Side-chain replacements in a minibinder against a ParB/Sulfiredoxin domain-containing protein

The target, a ParB/Sulfiredoxin domain-containing protein from the Rhizobium/Agrobacterium group: MTTLLGLTYISNEKVPLADLDDYVTVQVPSAGFDQHLGNYAPWFWSIDRRGGGGVDFKQGKYDYWVRRIGSNQPIGFPVLSPTSKEEGWISVMDGRHRIMAIVDSGRQAFAARLPRLLLGTAQMTIPGLEIFDL

The starting binder, 80 residues long: MERKDWIALRLKFSKVYEERLIKNAKEEDISKEDLEIIKKNLKTVKEGKKELAKMKKEGASDEEYKKVLKGLQGVENYGI

Predicted complex (target, then binder):
């Protein structure tokens, strides 16, 4: 359980393996993640409401996370992943809509689970990303 | 990060993504369209897992590795 900027983060409901020791919890600056996506994935929609492709954006999922965040309910960690496109950038395995809702709420950062092996890459390509070690 | 470490990480993530897709396929309110996409993605992930496991055991050229990653790209970008 992790608290950041008024949100309580719990185990991801769809990716329980992200709780294992080969993952770390990171604090991800919203602006740094947006810069990262602008450099590598204009088609990546988790920050862009239109989803870079419209088809992958689901308004109902977004609205659900907006309501959950607005009512201060616990949320599952977003889970970050290596990208299939190239090794130099980080993607979102699960939690694209909740990341979008958190960023749209005006919060300057979000918490996420990141494979430990990706930490070096993520720190190089996502400005301000740090381990959230608590 | 060495190529072997990337392959091992990708294999681990493919197993996690497969598990997630199986769970999503069982949701009661899943649309027919989403279910068809999940079935396609499951086939792709299972094939990618086989190739990644082979590459982990035998090694891989950059071209072989990039081909497998290109095949997986659509699966990882689909927001479920």
């Amino acid at each position: 359980m992790t608290t950041l900027l008024g949100l309580t983060y719990i185990s991801n409901e769809k990716v329980p393996l992200a709780d294992l020791d080969d993952y770390v919890t990171v604090q991800v600056p919203s602006a740094g993640f947006d810069q990262h996506l602008g450099n590598y994935a204009p088609w990546f929609w988790s920050i862009d409401r239109r989803g870079g492709g419209g088809v992958d954006f689901k308004q109902g999922k977004y609205d659900y996370w907006v309501r959950r965040i607005g009512s201060n309910q616990p949320i599952g960690f977003p889970v970050l992943s290596p990208t299939s496109k190239e090794e130099g950038w980080i993607s979102v395995m699960d939690g694209r809509h909740r990341i979008m809702a958190i960023v749209d709420s005006g919060r300057q950062a979000f918490a996420a689970r990141l494979p430990r092996l990706l930490l070096g890459t993520a720190q190089m390509t996502i400005p301000g990303l740090e381990i959230f070690d608590l | 990060m060495e190529r072997k470490d990337w392959i091992a990480l990708r294999l681990k993530f493919s197993k996690v993504y497969e598990e997630r897709l199986i769970k999503n396929a069982k949701e009661e309110d899943i649309s027919k369209e989403d279910l068809e996409i999940i079935k396609k993605n499951l086939k792709t992930v299972k094939e990618g897992k086989k190739e990644l496991a082979k590459m982990k055991k035998e090694g891989a050229s950059d071209e072989e590795y990039k081909k497998v990653l290109k095949g997986l790209q659509g699966v990882e970008n689909y927001g479920i």

The binder's first helix lies across a nonpolar patch formed by the target's Pro82, Met93, Pro115 and Leu118, bordered by charged Lys14, Asp22, Glu87 and Asp94. Its third helix meets the target loop around Ser84. All structures and outcomes here are computed, and none has been checked by experiment. Each variant is built on the running best, initially the starting binder, and compared with it.

We begin with Phe13 to Ile and Tyr65 to His. Phe13, in the first helix, nestles among target residues including Tyr23, Pro82 and Met93, while Tyr65, in the third, grazes target Glu87. The pair ranks worse. No reliable pose emerges, though lost packing may contribute.

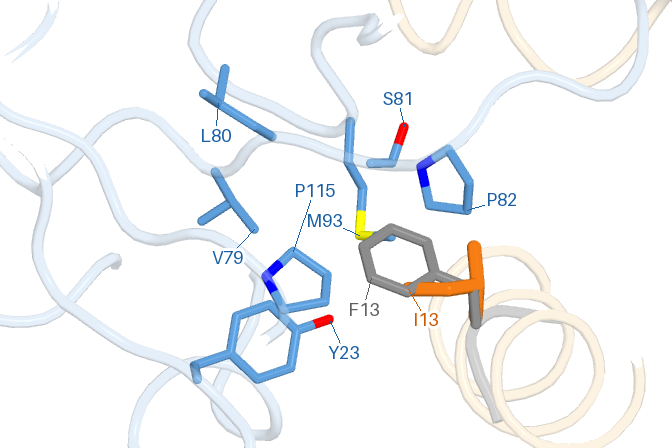
Phe13 to Ile, with the old side chain gray, the new one orange, and target residues including Tyr23, Pro82 and Met93 blue. Dashes in these pictures mark polar contacts in a single prediction; the text follows the consensus of the predictions, so the two can differ.

Next come Arg10 to Asn and Glu76 to Tyr. Arg10 hydrogen-bonds to the target's Thr83 backbone, and Glu76 to its Ser84. The calculation disfavors this variant and cannot place it confidently, perhaps because both links to that loop are disturbed.

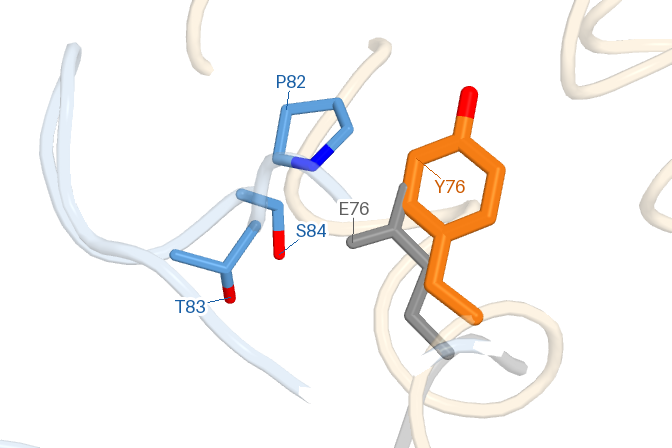
Glu76 to Tyr beside target Pro82, Thr83 and Ser84.

Now take Leu9 to Trp with Arg10 to Ser. Leu9 rests on target Pro82, Pro115 and Leu118, beside the arginine's backbone bond. This combination underperforms in silico. Its pose is uncertain, and either crowding or a missing bond could be responsible.

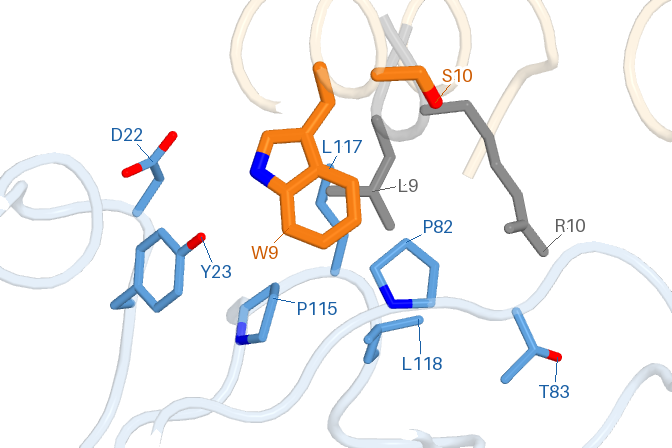
Leu9 to Trp and Arg10 to Ser near target Pro82, Thr83 and Leu118.

Phe13 to Met and Val16 to Arg alter two residues touching target Met93, with the valine also reaching target Val15 and Leu17. Together they are predicted to be harmful. There is no dependable pose, but a charge may suit that nonpolar surface poorly.

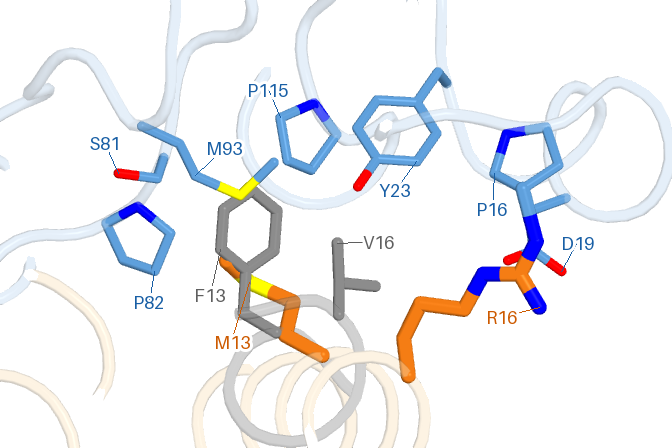
Phe13 to Met and Val16 to Arg near target Tyr23, Pro82 and Met93.

Consider Arg20 to Tyr alone. This first-helix arginine hydrogen-bonds to the target's Met93 backbone and forms a salt bridge with its Asp94. The variant ranks far better and becomes the running best. Tyrosine keeps the backbone bond, hydrogen-bonds to Asp94 and adds packing against target Lys14 and Val15. The ring probably covers more surface while still satisfying the polar partners, outweighing some packing lost by binder Phe13 and Val16.

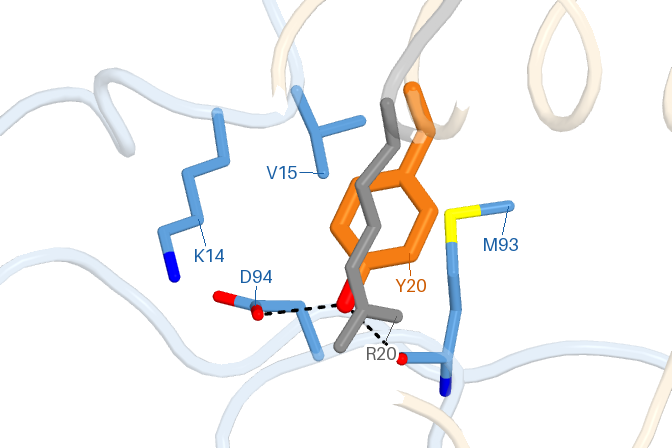
Arg20 to Tyr among target Lys14, Val15, Met93 and Asp94.

We turn to Trp6 to Thr and Gln73 to His. Trp6 lies against target Glu87 and Leu118, and Gln73 against target Ser84 and Lys85. The result ranks worse. The binder shifts, Thr6 finds no lasting partner and His73 only brushes the target, suggesting that support weakens on both helices.

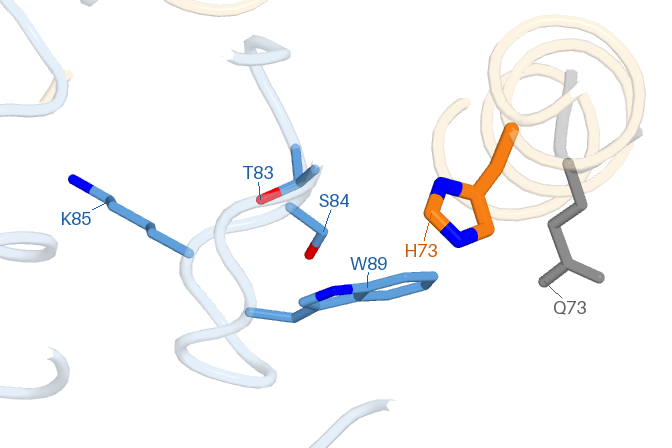
Gln73 to His near target Thr83, Ser84, Lys85 and Trp89.

Gly79 to Phe puts a ring in the binder's tail, where glycine skims target Asp56 and Arg96. It is disfavored by the calculation. The ring makes only glancing contact, so it probably stays exposed, and binder Arg10 moves its backbone bond from target Thr83 to Pro82.

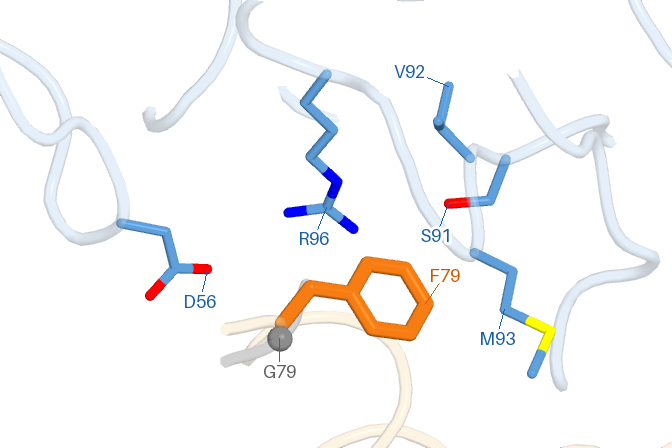
Gly79 to Phe near target Asp56, Val92 and Met93.

Then we have Lys12 to Arg with Gln73 to Ala. Lys12 forms a salt bridge with target Asp22, and Gln73 sits on the target's Ser84 loop. This variant outperforms the running best in silico, and both replacements carry forward. Arg12 keeps the bridge and adds packing on Asp22, while Ala73 still touches the loop and the binder's tail gains contacts. Arginine's broader tip may help, though neither replacement is tested alone.

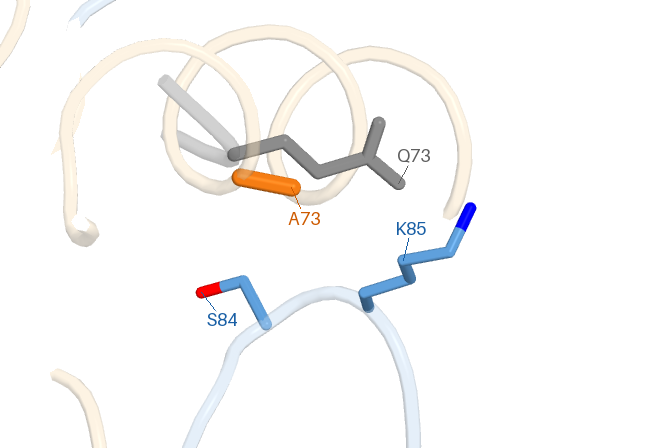
Gln73 to Ala beside target Ser84 and Lys85.

What about Phe13 to Asn? The ring at this stage contacts target Ser81, Pro82 and Met93. The replacement is predicted to destabilize the complex greatly. No convincing pose remains, plausibly because a polar amide is costly to bury there.

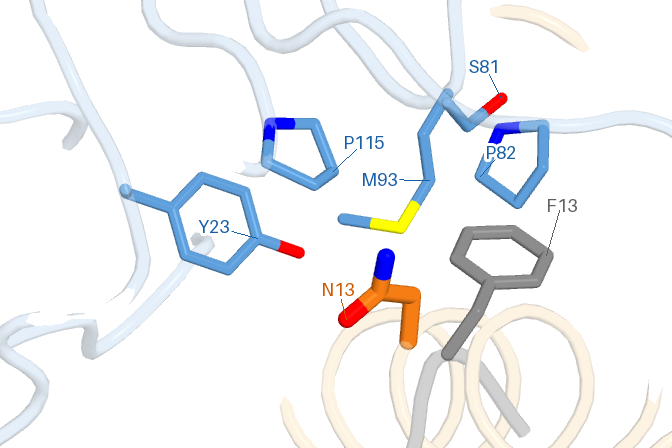
Phe13 to Asn, overlaid on the earlier pose, near target Pro82 and Met93.

Arg10 to Thr shortens the side chain that reaches the target's Thr83 backbone. It ranks far worse. Threonine holds no steady contact and the binder shifts, so arginine's reach appears to help position the first helix.

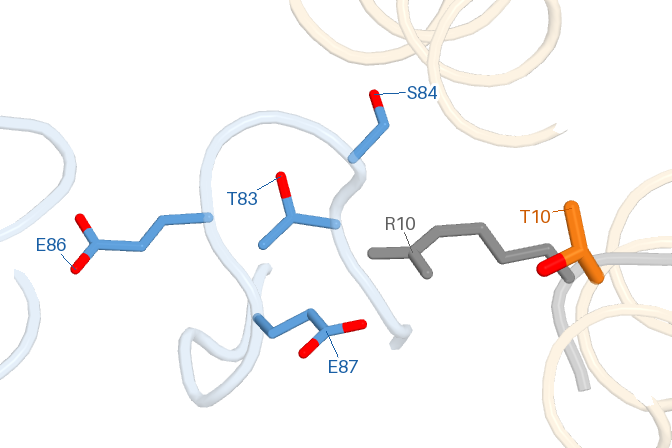
Arg10 to Thr near target Thr83, Ser84 and Glu87.

Glu27 to Asn and Glu76 to Lys remove two acids, one in a binder loop paired with target Lys14, the other bonded to target Ser84. The calculation disfavors the change. Neither new residue engages the target steadily, and neighboring third-helix contacts disappear. Either lost polar link could matter.

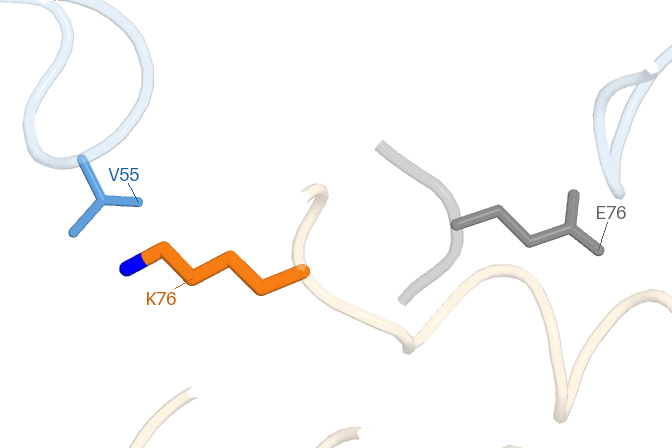
Glu76 to Lys near target Val55, with the old binder laid onto the new pose.

Now Phe13 to Asn is paired with Tyr17 to Phe, where both original rings lean on target Met93. The pair underperforms badly in silico and has no trustworthy pose. Asn13 did similarly alone, so we learn little about position 17.

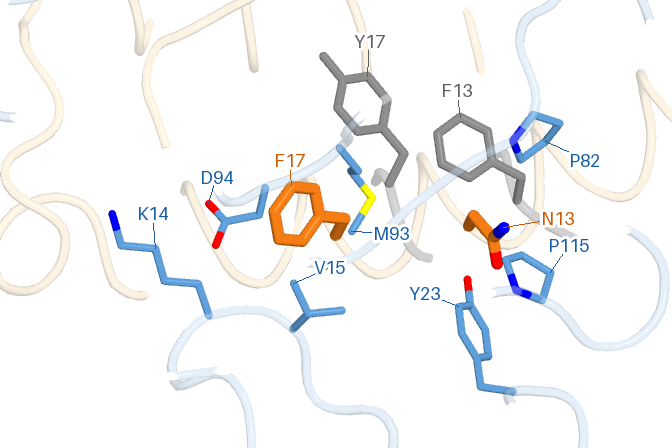
Phe13 to Asn and Tyr17 to Phe, overlaid on the earlier pose, near target Pro82 and Met93.

Next, Phe13 to Val comes with Asn77 to Leu. Phe13 covers the target's Pro82 patch, and Asn77, in the third helix, bonds through its backbone to target Arg96. The calculation favors this variant, making it the running best. Val13 retains contact with Pro82, Leu77 settles against target Trp89, and binder Leu9 picks up target Pro115. New nonpolar packing may compensate for the lost ring, but the credit cannot be divided.

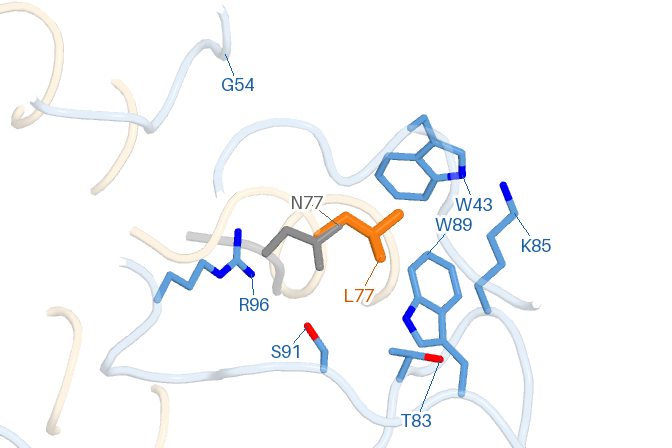
Asn77 to Leu near target Trp43, Trp89 and Arg96.

Leu72 to Arg and Gly79 to Ser change residues that lightly touch target Ser84 and Asp56, respectively. They are predicted to be harmful together. Ser79 gains a bond to the target's Met93 backbone, but Arg72 has no stable partner. The third helix loses contacts with Ser84, which may cost more than the new bond returns.

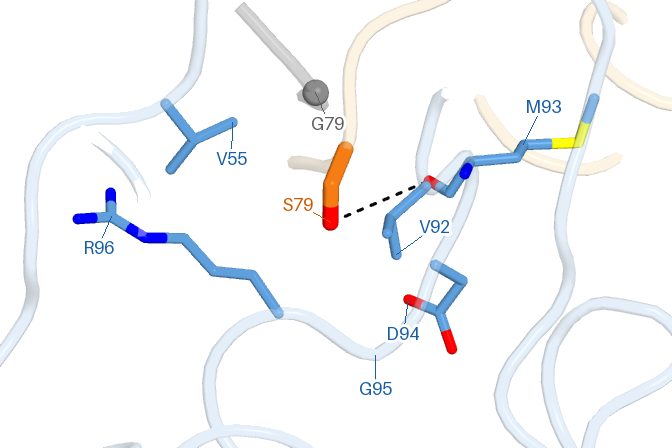
Gly79 to Ser near target Val92, Met93 and Asp94.

With Val13 to Asn, an amide replaces the small nonpolar group on target Pro82. The variant ranks far worse and cannot be placed reliably. Since the two side chains are similar in size, polarity is the likely problem.

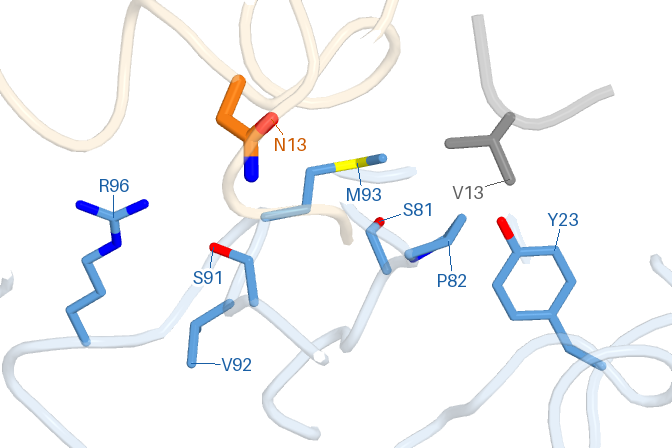
Val13 to Asn, overlaid on the earlier pose, near target Ser81, Pro82 and Met93.

Take Leu9 to Trp with Gly79 to Trp. Leu9 now fits among target Pro82, Pro115, Leu117 and Leu118, while Gly79 grazes target Asp56. This pair is strongly disfavored by the calculation. Trp9 loses Pro82 and Leu118, and Trp79 hardly engages, suggesting that the large rings fit these surfaces poorly.

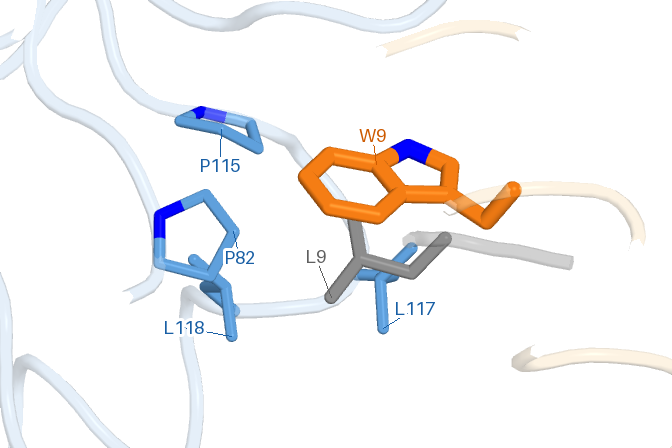
Leu9 to Trp among target Pro82, Pro115, Leu117 and Leu118.

Asp5 to Phe changes a first-helix residue that scarcely reaches target Leu117. It is predicted to be very harmful, leaving no credible pose. The contacts do not explain why.

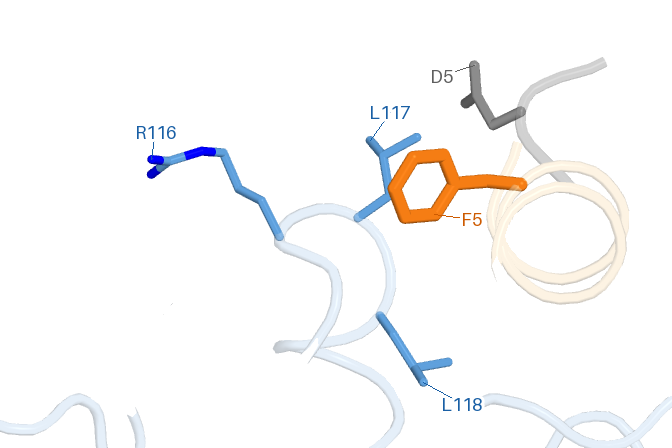
Asp5 to Phe, overlaid on the earlier pose, near target Arg116, Leu117 and Leu118.

Consider Leu9 to Val with Lys23 to Thr. Leu9 occupies its nonpolar patch, while Lys23 bonds to the target's Glu13 backbone and lies along its Lys14. The variant underperforms severely in silico. Its pose is unresolved, but both shorter, beta-branched residues may lose reach and weaken the first helix.

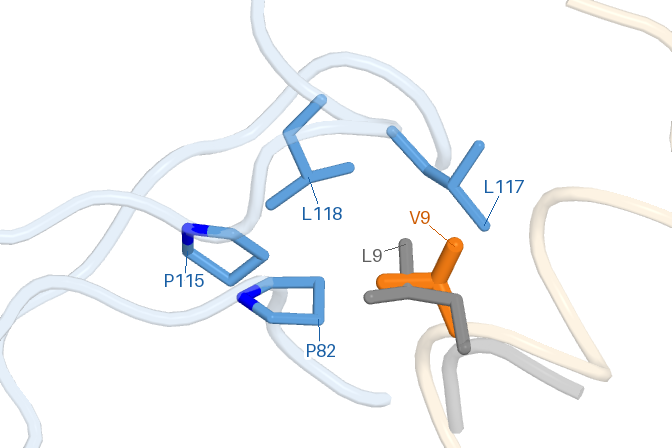
Leu9 to Val near target Pro82, Pro115, Leu117 and Leu118.

The best design overall carries Lys12 to Arg, Phe13 to Val, Arg20 to Tyr, Gln73 to Ala and Asn77 to Leu. It ranks far better than the start, and its interface is predicted with confidence.

Its sequence is: MERKDWIALRLRVSKVYEEYLIKNAKEEDISKEDLEIIKKNLKTVKEGKKELAKMKKEGASDEEYKKVLKGLAGVELYGI

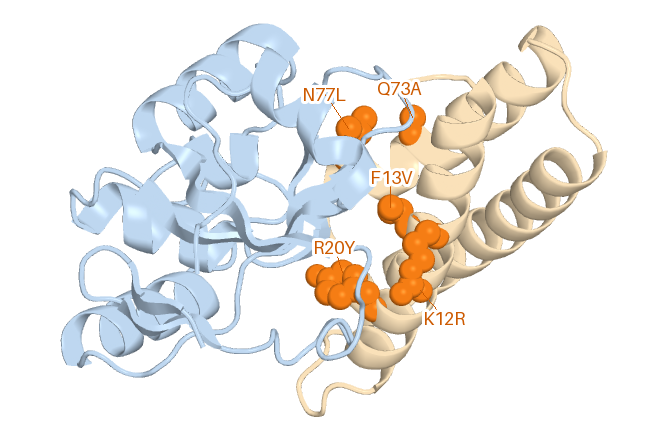
The whole final complex, with the target pale blue, the binder pale orange and side chains that differ from the start as orange spheres.

So what does this target want? The predictions favor a first helix with a nonpolar face: Trp6 and Leu9 against target Leu118, Val13 on target Pro82, and Val16 and Tyr17 on target Met93. Single replacements give the clearest support for tyrosine at binder position 20, which combines packing with hydrogen bonds, and for arginine at 10, which reaches the target's backbone. Position 13 accepts phenylalanine, or valine alongside Leu77, although isoleucine and methionine rank worse in their pairings.

Around that face, on evidence from paired replacements, the predictions favor binder Arg12 opposite target Asp22 and binder Glu27 opposite target Lys14. They also favor a third helix that keeps small Ala73 and hydrogen-bonding Glu76 on target Ser84, with nonpolar Leu77 on target Trp89. They disfavor asparagine at binder position 13, short side chains at 10, phenylalanine at 5 and large rings at 79, along with every tested pair that makes Leu9 larger or smaller.